Mutating a minibinder against a JAB1/MPN/MOV34 metalloenzyme domain-containing protein

Target sequence: MAALHGQQNVFYIPSSVEKEMSKHMFLSLPQEACGVLLGETAAGGIRISRFQPIRNVAPDPLHHFALDDAEWIRCVFSEPKLIGIFHSHPHTRPVPSVEDIQALPAFAGLLQMYLIGSPDLTVGLRSHMHLNGYQIESSKVQQDQSHHIVPSYNLLPVPLCVT

Starting binder sequence: QKRSRRRRKEAEMEERFERLLEAFRSYFEYLFRRYHQGSNAEERRRAQRYIVRRLRRFAKYLRKEAEKRGLSFEIDFYVTPGGITFYLSRR

Predicted complex (target, then binder):
């Protein structure tokens, strides 16, 4: 909580990483694609260095995602630069859903960044991924004398810069 | 110096385990809310079986990673209609 920094302004993503994410998304259609992102905090934001695709093991993968447990746990212990999560919206804009917000407690203690992608299937054009970035934020809901403190989580939009 | 660095690494790894367990608890609480609210008993039983299967996989892989790193933890869980409770104990 106190470890949050007011420094986060831009997410920097290498073109090669964005292309890997796009490839994974398109290969997964019509299912939601997911995976994790590695990188570092730096002055002016987060610098993404790698994307790790992870299998979607949700019971209804057309509308939801769940990271494969073995791959997720391995990343947590084996990837010290683990910093973010990605999933796709096959049929809607890359904007957080109510369910995406409700699921944030699963990631907020481990991850800082949340990326959402959607396909652009325009006929006659090269397929493209529309990608949005969000900072995972927590806040306290109640702090008066008698009330239990309940954390609230949200996704704050952050510009993406392709490098 | 060597002993100090070893204790620091052990503390960092233990904290990482605690953060992972909390994230895991939160995720399964979300799954419980998402799926256990099914409209009939059969849907709720399927959801419970899925959740238990995922919990067993999680515990298996967490124990495997802990053993690789010389950590000893015991994880137990208890699923009720009202939620999921985790017990973490050290050996």
């Amino acid at each position: 909580m106190a470890a949050l920094h007011g420094q986060q302004n831009v997410f920097y993503i290498p073109s090669s990483v964005e292309k890997e994410m796009s490839k994974h998304m398109f290969l997964s259609l019509p299912q939601e694609a997911c995976g994790v992102l590695l990188g570092e905090t730096a002055a002016g934001g987060i610098r993404i260095s790698r994307f790790q695709p992870i299998r979607n093991v949700a019971p209804d993968p057309l509308h939801h995602f769940a990271l494969d447990d073995a791959e997720w746990i391995r990343c947590v212990f084996s990837e010290p630069k683990l910093i973010g999560i990605f999933h796709s919206h096959p049929h809607t804009r890359p904007v957080p859903s109510v369910e995406d917000i409700q699921a944030l407690p699963a990631f907020a203690g481990l991850l800082q960044m949340y990326l959402i992608g959607s396909p652009d299937l325009t006929v006659g054009l090269r397929s493209h991924m529309h990608l949005n970035g969000y900072q995972i934020e927590s806040s306290k809901v109640q702090q008066d004398q008698s009330h239990h403190i309940v954390p609230s989580y949200n996704l704050l939009p952050v510009p993406l810069c392709v490098t | 110096q060597k002993r100090s660095r070893r204790r620091r690494k052990e503390a960092e790894m233990e904290e990482r385990f605690e953060r992972l367990l909390e994230a895991f608890r939160s995720y399964f609480e979300y799954l419980f809310r998402r799926y256990h609210q099914g409209s009939n008993a059969e849907e709720r039983r399927r959801a419970q079986r899925y959740i238990v299967r995922r919990l067993r996989r999680f515990a298996k892989y967490l124990r495997k990673e802990a053993e690789k790193r010389g950590l000893s933890f015991e994880i137990d869980f208890y699923v009720t209609p009202g939620g999921i409770t985790f017990y973490l104990s050290r050996r």

Every structure and outcome here reflects a prediction model's view of the interface, and none comes from a laboratory measurement.

1. The first variant changes Y to L at position 50, R to T at position 54 and E to R at position 65, all in binder helix 2. It is predicted to bind far more weakly than the starting design, which remains the running best. Originally, Y50 rests on target P59, R54 forms a salt bridge with target D69, and E65 lies against target I73 and F77. The variant cannot be placed reliably, so its contacts are unknown and no single mutation can be blamed.

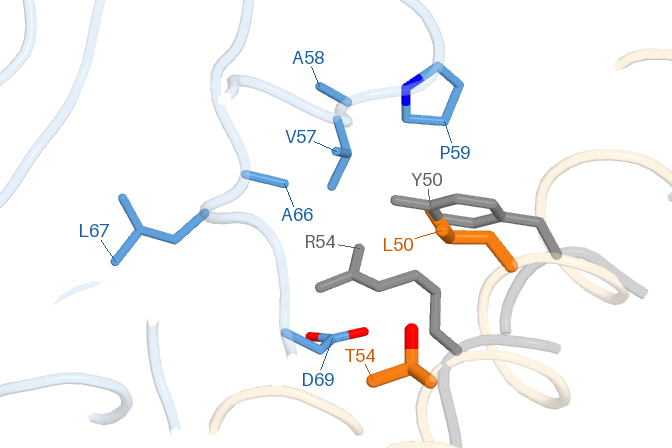
Y to L at position 50 and R to T at position 54 near target P59 and D69, with the variant laid onto the earlier pose (old side chains gray, new ones orange, target residues blue). Each close-up shows one of several predicted models, with close polar atoms joined by dashes; some don't hold up in repeat predictions, and the text doesn't count them.

2. Changing A to K at position 23, in helix 1, gives much weaker predicted binding. The alanine only grazes target P105, A106 and L110. Lysine packs against L110, while binder M13 loses target F77. A long, charged side chain probably fits poorly beside this nonpolar patch.

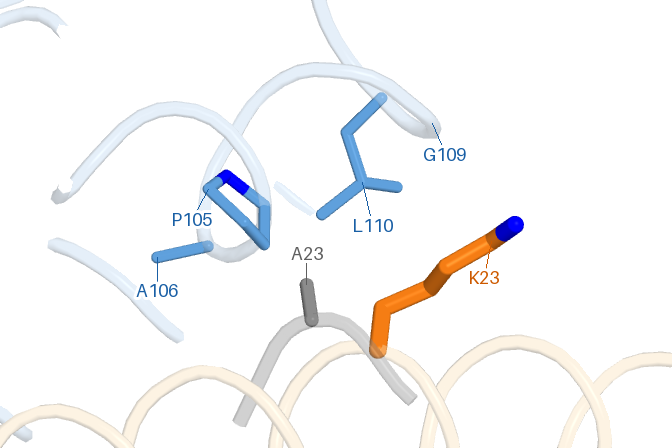
A to K at position 23, beside target P105, A106 and L110.

3. With R to K at position 16, in helix 1, the binder is predicted to bind more tightly, and this variant becomes the running best. Both residues are positive and both lie against target V76, so the contacts do not explain the gain.

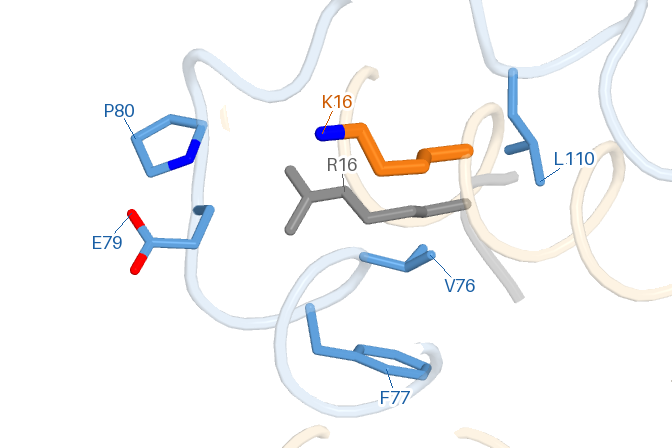
R to K at position 16, near target V76, F77 and E79.

4. A to W at position 66, in helix 2, weakens predicted binding and is dropped. Alanine makes no lasting contact with the target, whereas tryptophan reaches target F77. The ring may crowd a spot that neighboring binder residues already cover.

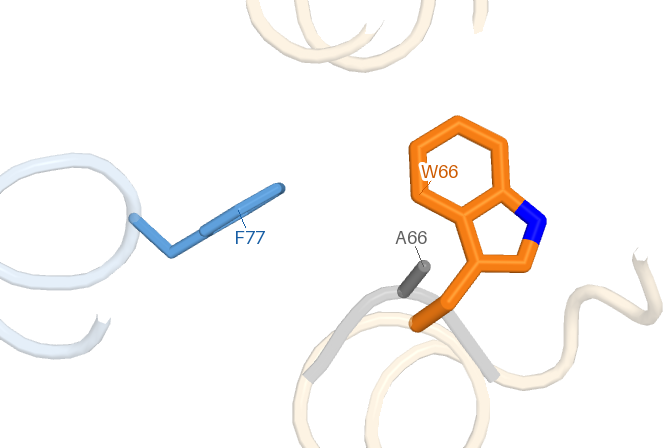
A to W at position 66, beside target F77.

5. The variant with F to V at position 58, in helix 2, is predicted to bind more tightly and is carried forward. Phenylalanine lies on target I73, while valine sits against target D69. Binder F24 now reaches target W72 and I73, suggesting that the smaller residue makes room for it. The gain comes despite binder R57 losing its salt bridge to D69 and binder L62 leaving target F77.

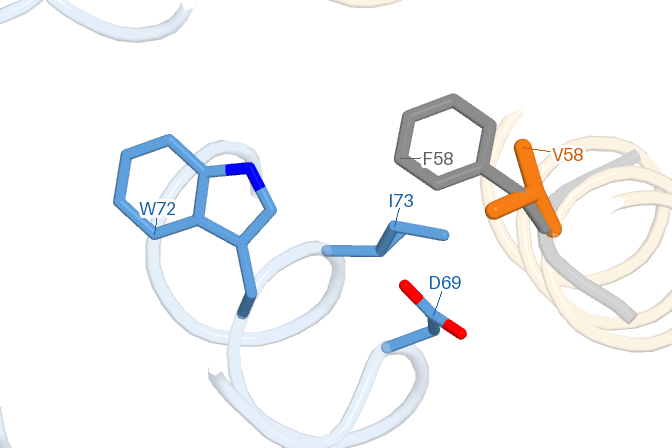
F to V at position 58, near target D69, W72 and I73.

6. A to G at position 23 and S to H at position 26, in helix 1, are combined with E to Y at position 65. Predicted binding is tighter, and all three enter the running best. Glycine only brushes target P105 and A106, where alanine packed on A106, and histidine keeps serine's contact with P105. Tyrosine adds target R74 to the glutamate's partners, I73 and F77. Binder R19 and L20 also gain target L110, and L20 gains W72. An aromatic ring plausibly suits I73 and F77 better than an acid, but the credit cannot be divided.

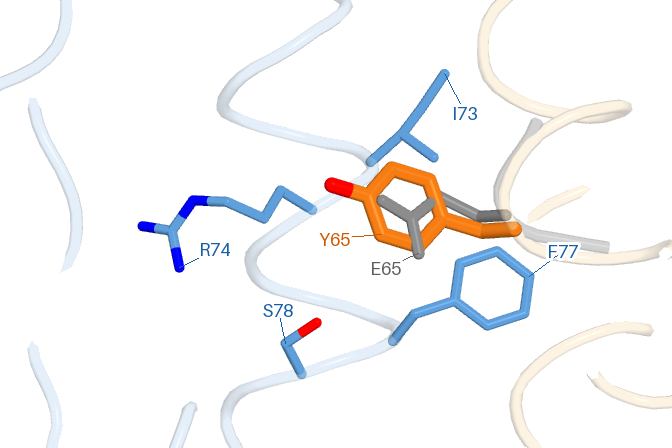
E to Y at position 65, with target I73, R74 and F77.

7. After Y to M at position 50, the binder is predicted to bind far more weakly. Methionine still touches target P59 but lacks tyrosine's hydrogen bond to the backbone of target V57. Binder R34 and Y35 also lose target D60, so the tyrosine seems to secure this whole loop.

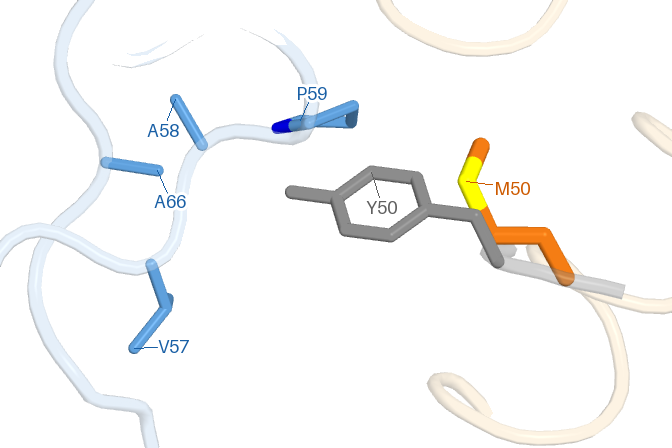
Y to M at position 50, beside target V57, A58 and P59.

8. A variant carrying A to V at position 66 is predicted to bind more weakly. Valine presses on target F77, which alanine scarcely reaches, but binder R54, R57 and Y61 lose packing on target V57, D69 and I73, respectively. As with tryptophan, added bulk here may unsettle helix 2.

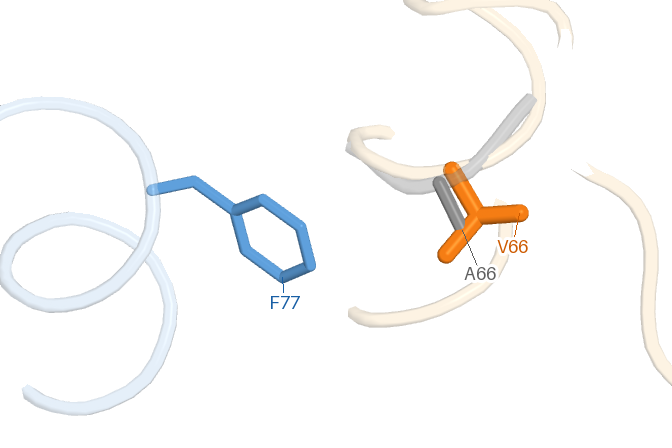
A to V at position 66, next to target F77.

9. Y to H at position 30, in helix 1, joins Y to R at position 61 and R to N at position 69, in helix 2. Predicted binding falls sharply. Histidine retains target Q102 and A103 and adds a hydrogen bond to target E99, while R61 keeps target A70 and I73. The short asparagine, however, gives up arginine's backbone hydrogen bond and most of its packing with target F77. Binder R34 and Y35 again lose target D60. These losses may matter, but no mutation is isolated.

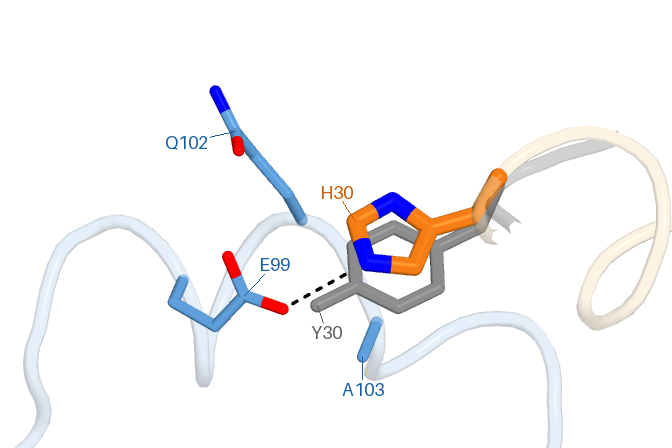
Y to H at position 30, near target E99, Q102 and A103.

10. R to N at position 54 is predicted to bind much more weakly. Arginine packs on target V57 and D69 and pairs with the D69 charge. The neutral asparagine instead meets target I73 in a shifted pose, with binder M13, K16 and F17 losing their contacts on target V76 and F77. The salt bridge probably helps set the binder's position.

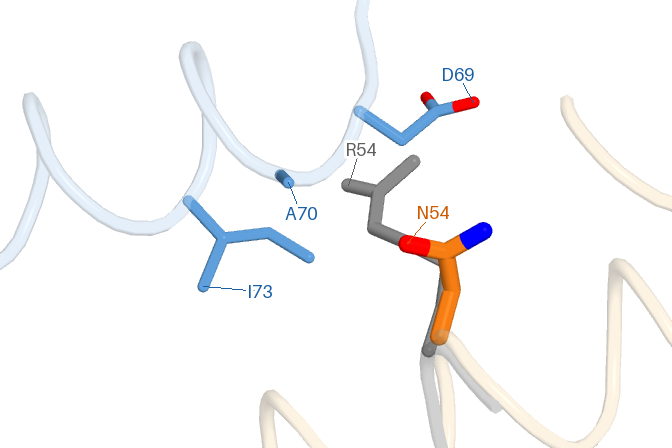
R to N at position 54 near target D69, A70 and I73, with the old binder laid onto the new pose.

11. K to A at position 16 leaves predicted binding essentially unchanged, and lysine stays. Alanine makes only glancing contact with target V76 and L110, so the lysine's packing on V76 appears dispensable.

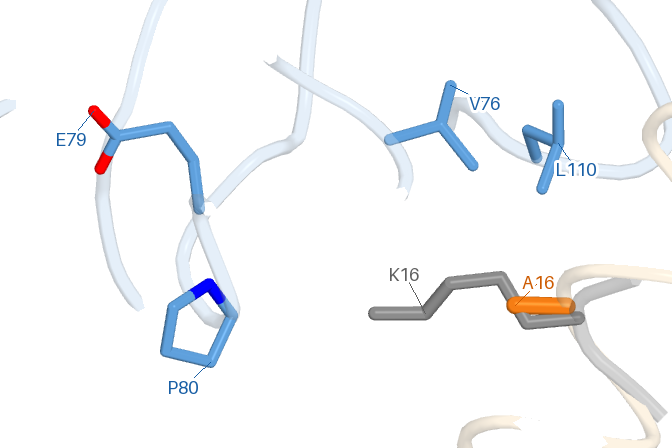
K to A at position 16, near target V76 and L110.

12. Changing L to E at position 20, in helix 1, produces a binder predicted to bind far more weakly. Leucine touches target W72, V76, F77 and L110, whereas glutamate keeps only V76 and F77. Binder M13 and K16 also lose target F77 and V76, respectively. Placing a charge in this hydrophobic cluster is the likely cost.

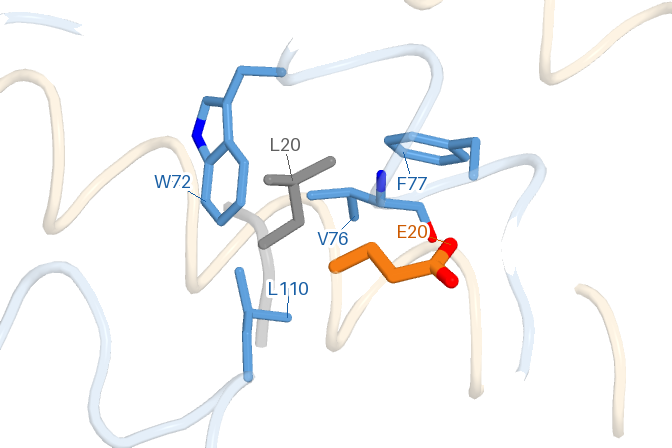
L to E at position 20, among target W72, V76, F77 and L110.

13. With R to F at position 54, predicted binding is much weaker. Like asparagine, phenylalanine forfeits the salt bridge to target D69 and lands on target I73. The pose shifts, and binder M13, K16 and F17 lose the same contacts. Bulk apparently cannot substitute for arginine's charge and reach.

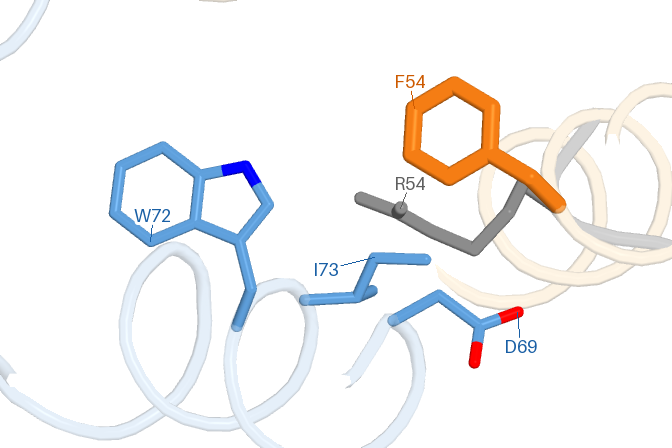
R to F at position 54 near target D69, W72 and I73, with the old binder laid onto the new pose.

14. The variant with Y to W at position 65 is predicted to bind about as tightly as the running best, which keeps its tyrosine. Both rings cover target I73, R74 and F77, suggesting that either aromatic serves.

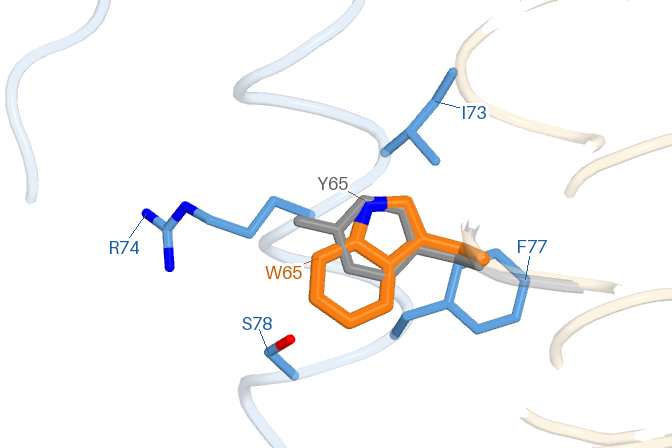
Y to W at position 65, against target I73, R74 and F77.

15. V to W at position 58 is predicted to bind more weakly. Tryptophan keeps valine's packing on target D69, adds a hydrogen bond to it and reaches target W72 and I73. Yet binder F24 loses those last two residues, and binder Y50 loses its hydrogen bond to target V57. Like the original phenylalanine, this large ring seems to compete with F24.

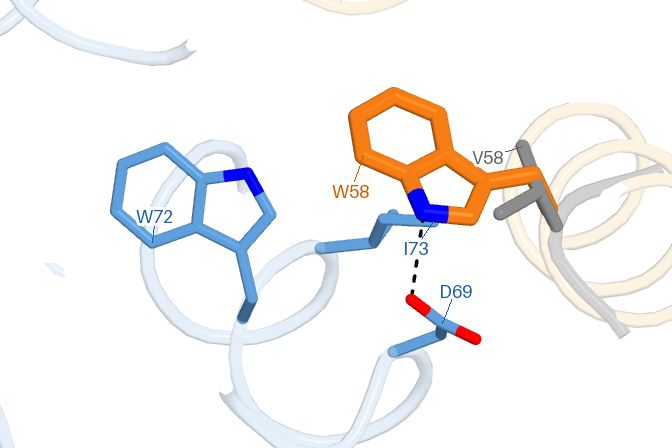
V to W at position 58, near target D69, W72 and I73.

16. Combining Y to K at position 50, Y to R at position 65 and A to L at position 66 brings a large drop in predicted binding. Lysine holds neither target V57 nor P59, and binder R34 and Y35 lose bonds to target D60. Arginine keeps target R74 and F77 but trades I73 for a hydrogen bond to S78, while leucine moves onto F77. The changes at 50 and 66 echo earlier losses, though their shares cannot be separated.

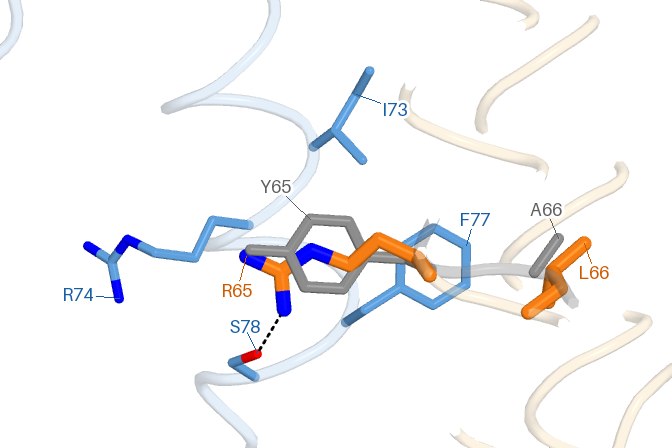
Y to R at position 65 and A to L at position 66, near target I73, R74, F77 and S78.

17. A variant with R to E at position 34, in helix 1, R to E at position 54 and Y to F at position 65 is predicted to bind far more weakly. Binder R34 forms salt bridges with target D60 and E99 and a hydrogen bond with target H64, none of which glutamate retains. E54 puts a negative charge close to target D69. Phenylalanine preserves the tyrosine's packing on target I73, R74 and F77, so the charge reversals are the likelier cause.

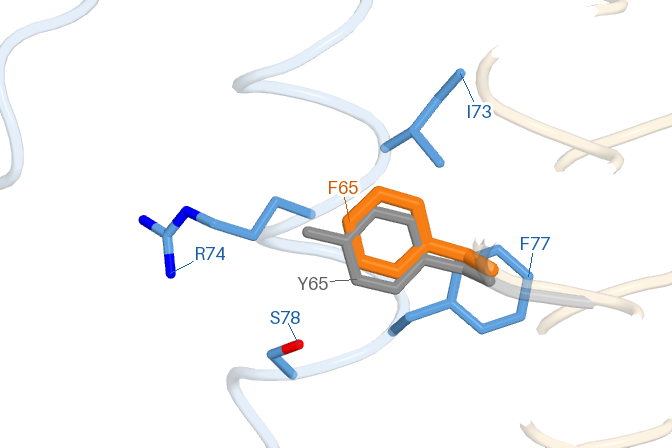
Y to F at position 65, with target I73, R74 and F77.

18. R to Q at position 19, in helix 1, makes no appreciable difference to predicted binding, and arginine is retained. Glutamine still lies against target G109 and L110 but lacks the hydrogen bond to the G109 backbone, which therefore seems to contribute little.

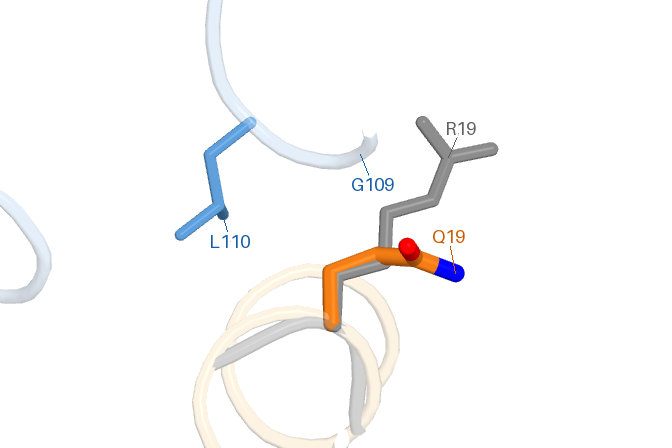
R to Q at position 19, beside target G109 and L110.

The best design overall is the variant from paragraph 6. It carries R to K at position 16, A to G at position 23, S to H at position 26, F to V at position 58 and E to Y at position 65. Its interface is modelled with confidence, and it is predicted to bind far more tightly than the starting design.

Final binder sequence: QKRSRRRRKEAEMEEKFERLLEGFRHYFEYLFRRYHQGSNAEERRRAQRYIVRRLRRVAKYLRKYAEKRGLSFEIDFYVTPGGITFYLSRR

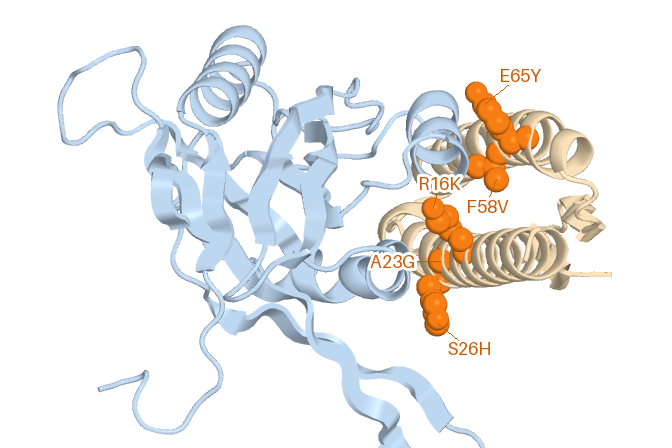
The whole final complex, with the target pale blue, the binder pale orange and the side chains that differ from the start as orange spheres.

The predictions favor a binder that covers the hydrophobic patch formed by target W72, I73, V76, F77 and L110. Leucine at binder position 20 is central, supported by M13, F17 and F24, and tyrosine or tryptophan suits position 65. They also favor polar anchors beside this patch: arginine at binder position 54 for target D69, and tyrosine at position 50 for target V57 and P59. Binder R34, facing target D60 and E99, looks valuable too, although it is never mutated alone.

Small residues are preferred at binder positions 23, 58 and 66, while positions 16 and 19 tolerate the substitutions tried in the later variants. The predictions argue against burying charge in the hydrophobic patch, presenting acids to the target's acids, and adding bulk that wins a local contact while displacing neighboring ones.